Scientist: The target is an NAD(P)H-dependent oxidoreductase from Fructilactobacillus.

Target sequence: MTTIDIILGSSRTNAEGRKLFRYLENHAPIWVNSNEVTLRFMDIADYQLPLFDEDEAPMDNPHRQLTENEQRWLTALQQADGYVILTPEYNHSFPAALKNGLDYVAYEMQGKPVRILTYAPSARGGQFAFLALLPTLNQLGCSVLPKPTIIGRITQNFTVAGEMPTDAPAAARYPERLKQMVREIAFYGQLFAENPFEG

Starting binder: SVLEELEKVSDFFWDNFGSVGEAETLNKIKQKILDVLSESPELAAQAEELAAVEFVGPEDFEKLLEKLFNYLEAADELEQAQ

Predicted complex (target, then binder):
């Protein structure tokens, strides 16, 4: 069984990303073989991670004391075979909440593939957030898949119920784009899990 | 539409990100943007702006990308106005 974590990397109050997150909850499970792939939907705000404040880097602290929420976050990451990170662009970068969640990570994501989805209310699609995430994910030992999935005009394309109206501007394009993203990460997640590089 | 064609150029940029340190790649992307902009008289000012910009070294890829994003926004505004 391959587990893919689909992570909403913005705060709970970001209604725009939540619409897309809910769309994926409603539709993505039917894009994969449920006998082989499990999708886990994770809103980073639900983990209520305090601002990281440890004297040692996680990789250098094997006996660290973790709160229940920190342990839930890290356990969910450890159990996954691959990740999709949904992120807006804040100040040419990604949100502080997402960086904070990643700052808790030691080896949990190491050797695993990651797909980055960037989104925005505008047609610009938040694409600088992809560039900003690359060094952080590389430091954590991730294999980031070659390009972002870009979702623009998110307020016009998705509803609060997590649906895409047939008259949405990208109704002909985004369902297939998202389907290919999910199927791709599921494929690489399974491939890497079955073929770990041991050196 | 111009917006959809510019989105395809954005995809092309990312497909070629491994070589955006090369002036040839940057100028190929520039030309693709110019070809799309030239199909719309309403974006002639944007086409003139881009035509005047020289992309010569690896540091120029962010400049090109920012231009592309500005033109995506301009094309979106044009589509909404129609």

Colleague: Every structure and effect on binding here is a computed estimate, not a measurement.

Scientist: The binder's Glu7, in helix 1, forms a salt bridge with the target's Arg173, and Phe61, in helix 4, grazes the target's Leu131. Could E7Q with F61Y give a tighter hold?

Colleague: No, a far looser hold is predicted. The mutant has no reliable placement, and neither swap can be blamed alone.

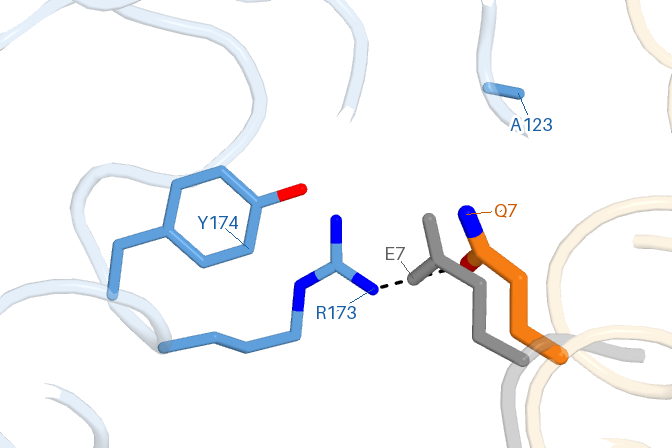
E7Q near the target's Ala123, Arg173 and Tyr174, with the old side chain gray, the new one orange and target residues blue. Dashes in these pictures mark polar contacts in a single prediction; the text follows the consensus of the predictions, so the two can differ.

Scientist: In helix 4, Glu62 brushes the target's His92 and Leu131, while Phe69 rests against its Arg124, Gln127 and Phe128. Does E62D with F69H help or hurt?

Colleague: It hurts predicted binding, and the pose is uncertain. Polar histidine may suit that partly oily patch poorly, though Asp62 could contribute.

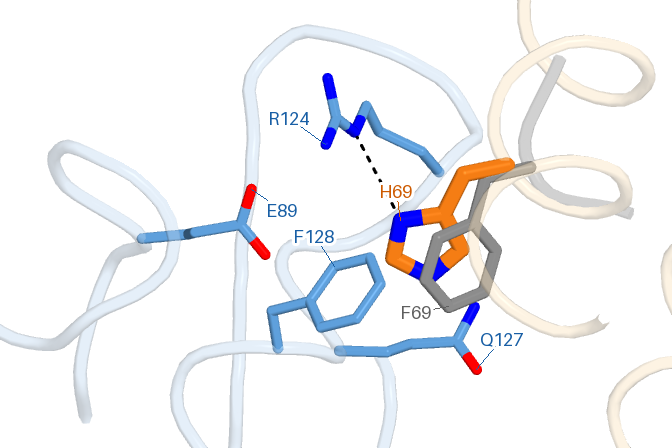
F69H with the target's Arg124, Gln127 and Phe128.

Scientist: Val56, in a binder loop, has no lasting target contact. Will V56K, plus E62K at that lightly touching position, let the binder engage more strongly?

Colleague: Yes, more strongly in the prediction, so this mutant becomes the template. Lys56 still makes no stable contact and Lys62 only skims the target's Phe128, which hardly explains the gain.

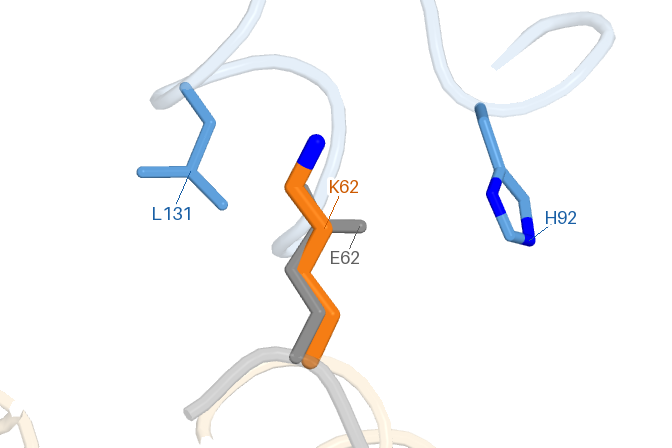
E62K with the target's His92 and Leu131.

Scientist: Leu3, in helix 1, leans on the target's Arg153, and Phe17, in a loop, on its Leu131. Before I order L3Y with F17M, does it hurt binding?

Colleague: Yes, predicted binding suffers badly. Tyr3 only grazes the target's Ala123, Arg173 and Tyr174, and Met17 hardly reaches Leu131. The binder's Leu72 and Glu73 also lose contacts, suggesting the disturbance spreads to helix 4.

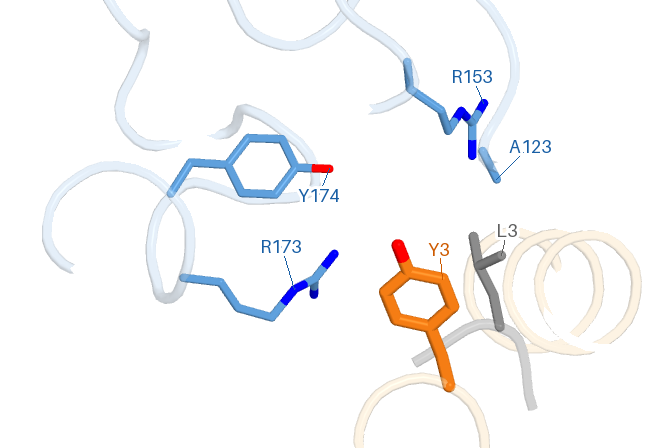
L3Y with the target's Ala123, Arg153, Arg173 and Tyr174.

Scientist: In helix 4, Glu66 pairs with the target's Arg124, and Asp76 lies against its Ala123 and Arg153. In which direction does E66R with D76E push binding?

Colleague: Downward, by the prediction. Glu76 hydrogen-bonds to Ala123's backbone and helix 1 gains contacts, but the binder's Arg66, Asn70 and Glu73 all let go of Arg124. Repulsion between the arginines is plausible, though not isolated.

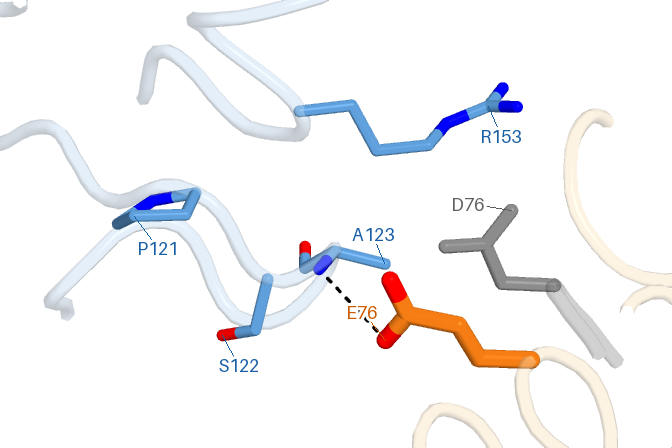
D76E with the target's Ser122, Ala123 and Arg153.

Scientist: Leu3 sits against the target's Arg153, and Leu72, in helix 4, against its Ala123. Could L3Q with L72R tighten the hold?

Colleague: No, the modelled hold is much looser, with no dependable pose. Two hydrophobic side chains turn polar, and one brings positive charge near the target's arginines; either might be costly.

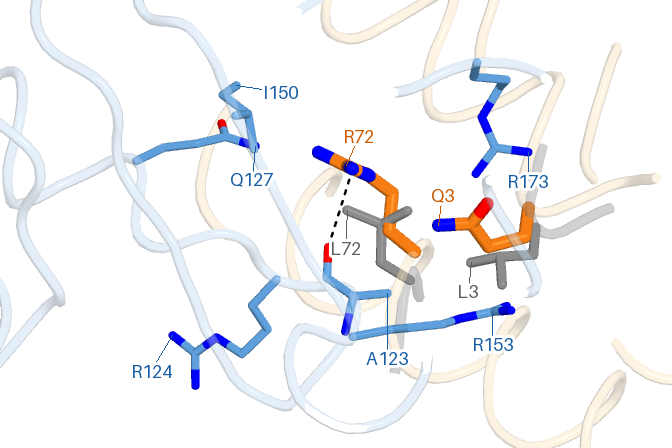
L72R and L3Q with the target's Ala123, Arg124 and Arg153.

Scientist: Lys62 skims the target's Phe128, and Glu66 has its salt bridge to Arg124. Does K62M with E66V help or hurt?

Colleague: It hurts the prediction severely, leaving the placement unresolved. Valine cannot pair with arginine and favors helices less, which may matter, although Met62 could share the blame.

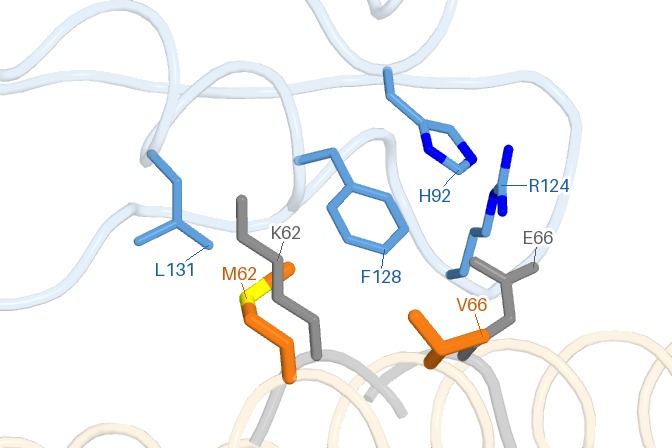
E66V and K62M with the target's His92, Arg124, Phe128 and Leu131.

Scientist: In this template, Glu7 pairs with the target's Arg153 and Arg173, and Glu66 with its Arg124. Will E7W with E66L make the binder engage more strongly?

Colleague: No, far less strongly, as computed, and no trustworthy pose emerges. Every mutant lacking Glu66 has fared worse, hinting that its charge matters, but bulky Trp7 is also a suspect.

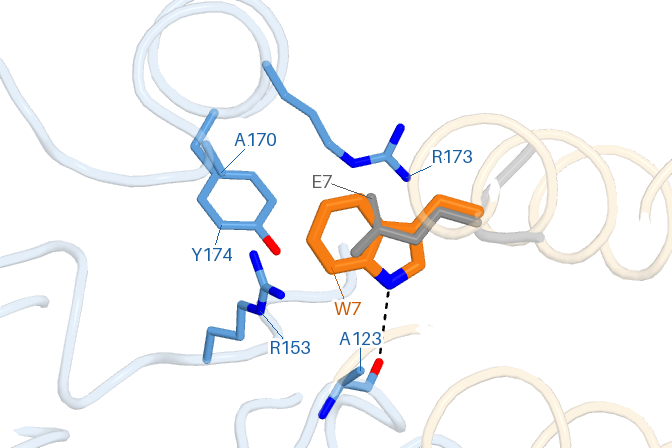
E7W with the target's Arg153, Arg173 and Tyr174.

Scientist: Gln80, near the end of helix 4, just reaches the target's Gln156. Before I order Q80T, does it hurt?

Colleague: No, it's predicted to be essentially neutral, so the template stays. Thr80 makes no lasting contact, suggesting that light touch adds little.

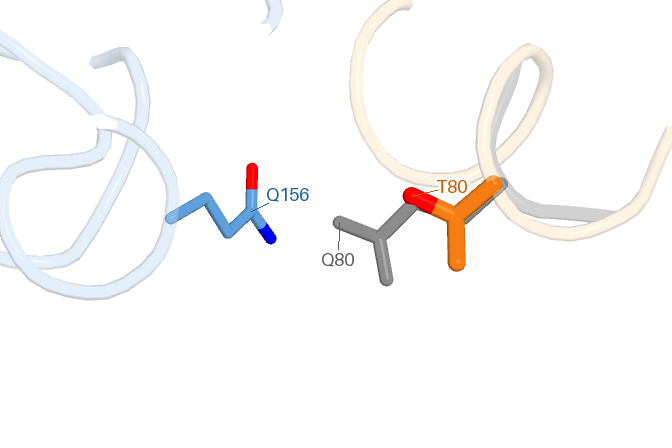
Q80T with the target's Gln156.

Scientist: Phe69 lies against the target's Arg124, Gln127 and Phe128. Which way does F69L push binding?

Colleague: Upward in the prediction, making this the new template. Leu69 keeps the same partners. Perhaps a smaller, still hydrophobic side chain settles more comfortably among them.

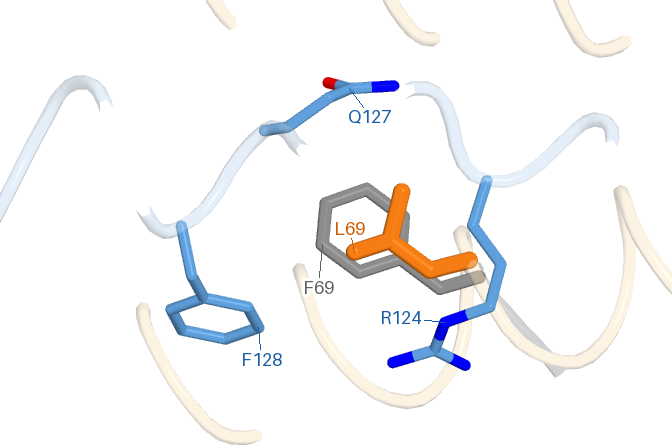
F69L with the target's Arg124, Gln127 and Phe128.

Scientist: Leu3 meets the target's Arg153, and Leu65, in helix 4, its Phe128. Could L3I with L65I give a tighter hold?

Colleague: No, a looser one is expected. Both isoleucines keep those partners, and hydrogen bonds appear elsewhere, but the binder's Lys62 leaves Phe128. Branching next to the backbone may fit these helices less well.

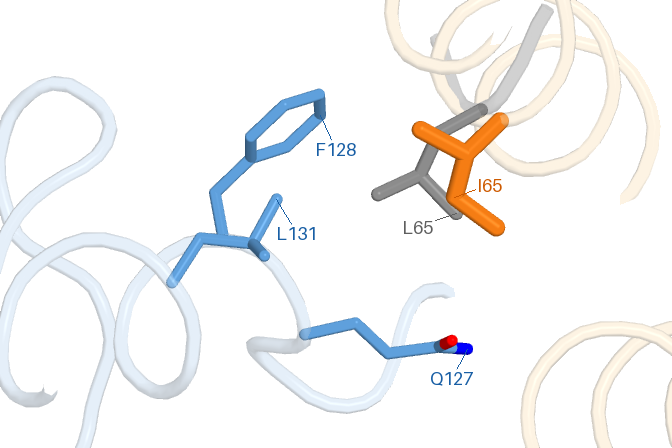
L65I with the target's Gln127, Phe128 and Leu131.

Scientist: Asp11, in helix 1, forms a salt bridge with the target's Arg177, and Asn70, in helix 4, hydrogen-bonds to its Arg124. Does D11N with N70V help or hurt?

Colleague: It hurts modelled binding. Asn11 has no consistent partner, and Val70 merely brushes Arg124. Either lost polar link could be responsible.

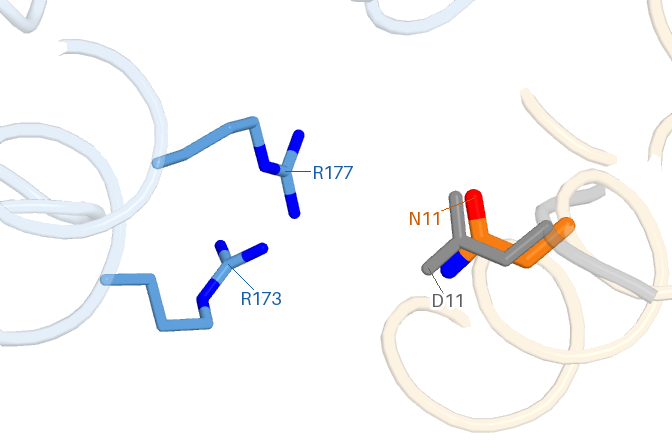
D11N with the target's Arg173 and Arg177.

Scientist: The loop residue Phe17 rests on the target's Leu131. Will F17R let the binder engage more strongly?

Colleague: No, less strongly, the prediction says. Arg17 moves to the target's Phe130 and Pro146, hydrogen-bonding to the proline's backbone, while the binder's Lys62 reaches Leu131. These apparently cannot replace an aromatic ring on that oily surface.

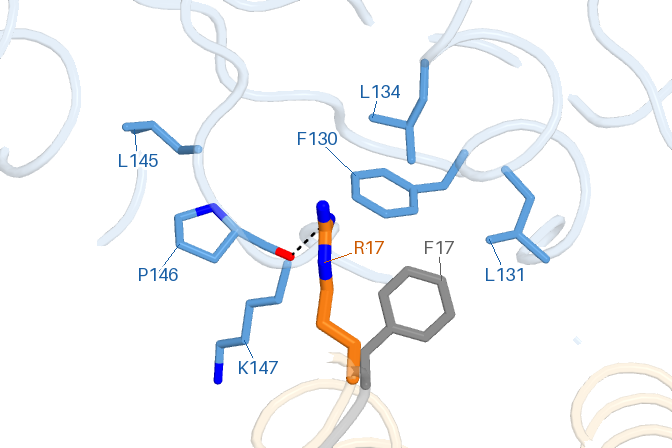
F17R with the target's Phe130, Leu131 and Pro146.

Scientist: In helix 1, Leu3 touches the target's Arg153, and Ser10 hydrogen-bonds to its Gln127. Before I order L3F with S10N, does it hurt?

Colleague: No, it's predicted to help, and becomes the template. Phe3 spans the target's Ala123 and Arg153, and Asn10 keeps the Gln127 bond. The binder's Gln80 gains a hydrogen bond to the target's Gln156, while Asp11 and Glu79 lose salt bridges. The ring may cover more surface, but the credit could belong to either swap.

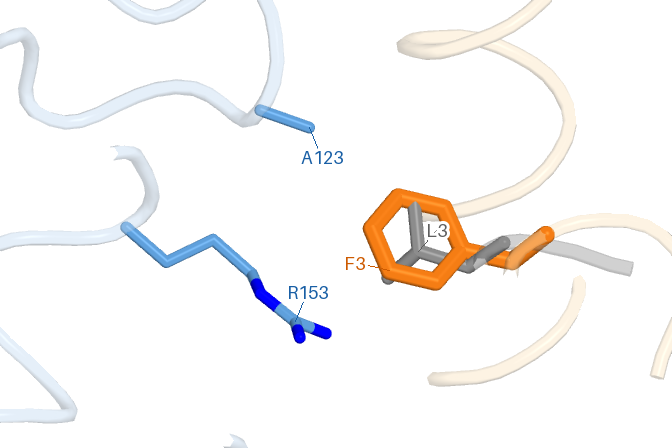
L3F with the target's Ala123 and Arg153.

Scientist: Lys62 now lies against the target's Phe128. In which direction does K62F push binding?

Colleague: Downward, as modelled. Phe62 touches both Phe128 and Leu131, and the binder's Phe17 reaches the target's Leu134, so the contacts don't explain the drop.

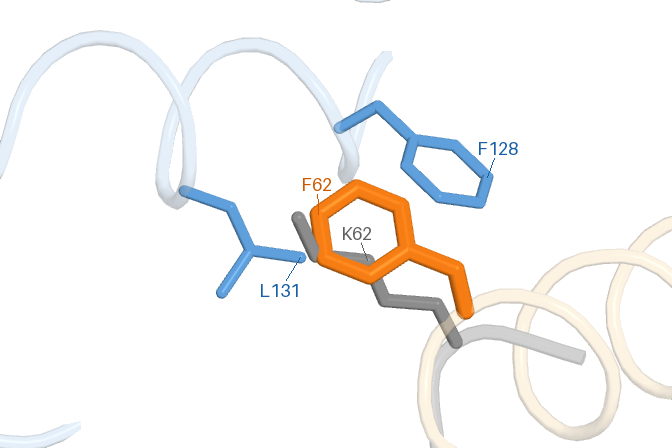
K62F with the target's Phe128 and Leu131.

Scientist: In helix 4, Leu65 contacts the target's Phe128, and Glu73 its Arg124. Could L65I with E73Y tighten the hold?

Colleague: No, the predicted hold is far looser. Ile65 stays on Phe128, but Tyr73 shifts to the target's Ser122, and the binder's Lys62 and Leu72 lose their packing. Both L65I mutants dislodge Lys62, which casts suspicion on isoleucine without clearing tyrosine.

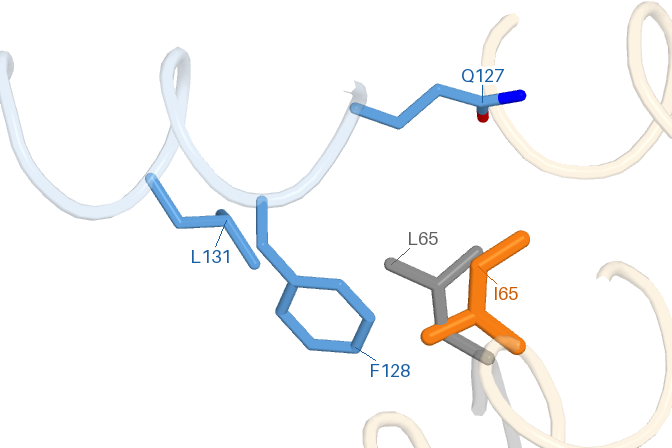
L65I with the target's Gln127, Phe128 and Leu131.

Scientist: Glu7 has its salt bridge to the target's Arg173. Does E7L help or hurt?

Colleague: Neither, by the prediction, and the template stands. Leu7 only grazes Arg173, and the binder's Gln80 loses its hydrogen bond. That salt bridge seems dispensable here, so its loss may not explain the earlier position 7 results.

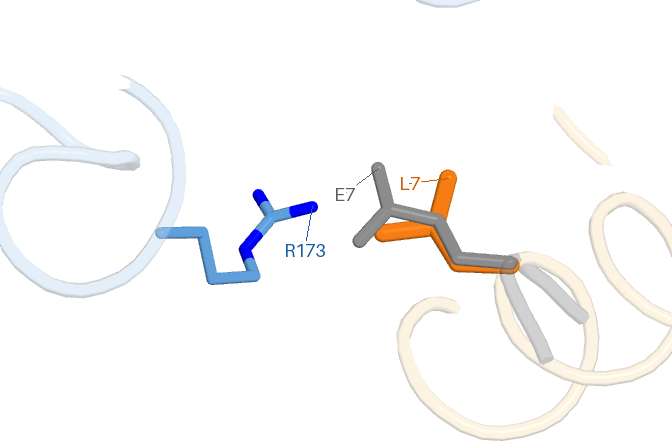
E7L with the target's Arg173.

Scientist: Lys62 sits against the target's Phe128, and Leu72 against its Ala123. Will K62E with L72I make the binder engage more strongly?

Colleague: No, about as strongly in the prediction, so neither is kept. Glu62 touches Phe128 and Leu131, and Ile72 stays on Ala123, though the binder's Glu66 loses a hydrogen bond to the target's His92. Positive charge at 62 appears unnecessary.

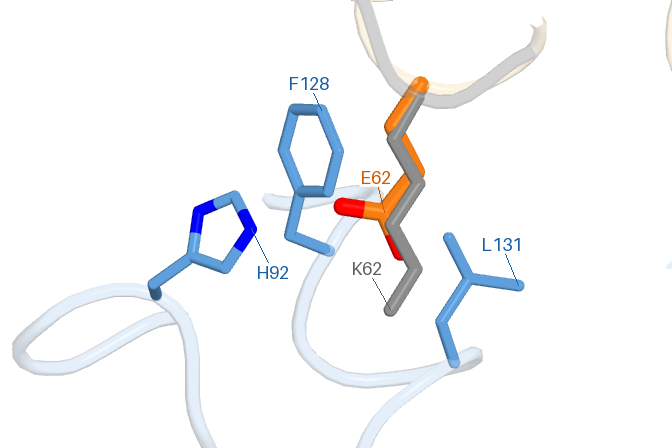
K62E with the target's His92, Phe128 and Leu131.

Scientist: Which design comes out best?

Colleague: The template carrying L3F, S10N, V56K, E62K and F69L. It is predicted to bind far better than the start, with a confidently modelled interface.

Final binder: SVFEELEKVNDFFWDNFGSVGEAETLNKIKQKILDVLSESPELAAQAEELAAVEFKGPEDFKKLLEKLLNYLEAADELEQAQ

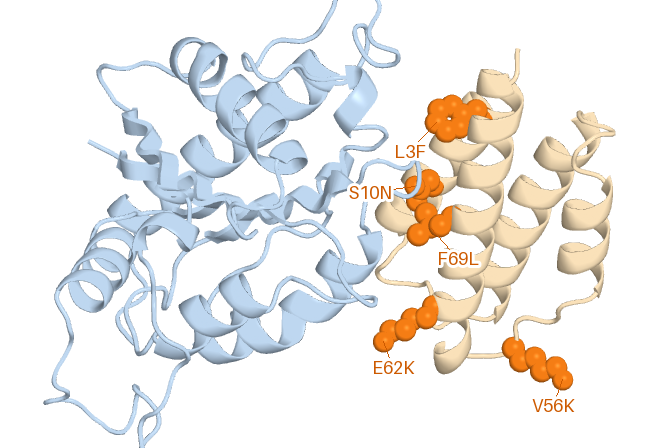
The final complex, with the target pale blue, the binder pale orange and side chains that differ from the start as orange spheres.

Scientist: So what does this target want from a binder?

Colleague: The predictions favor hydrophobic side chains over the target's stretch from Gln127 to Leu131: Phe17, Leu65 and Leu69, with leucine beating phenylalanine at 69. The binder's Trp14 also lies there, though it is never swapped. Phe3 and leucine or isoleucine at 72 cover the target's Ala123.

Around that core, they favor acidic and polar partners: the binder's Glu66, Asn70 and Glu73 for the target's Arg124, Asp76 for its Arg153, and Asn10 for its Gln127. Those preferences rest on paired swaps, so they are less certain. Position 7 tolerates leucine, and 80 threonine.

They argue against arginine at 17 and phenylalanine at 62 and, more tentatively, against isoleucine at 65, removing Glu66, or adding positive charge near the target's arginines. Extra contacts alone don't promise better predicted binding.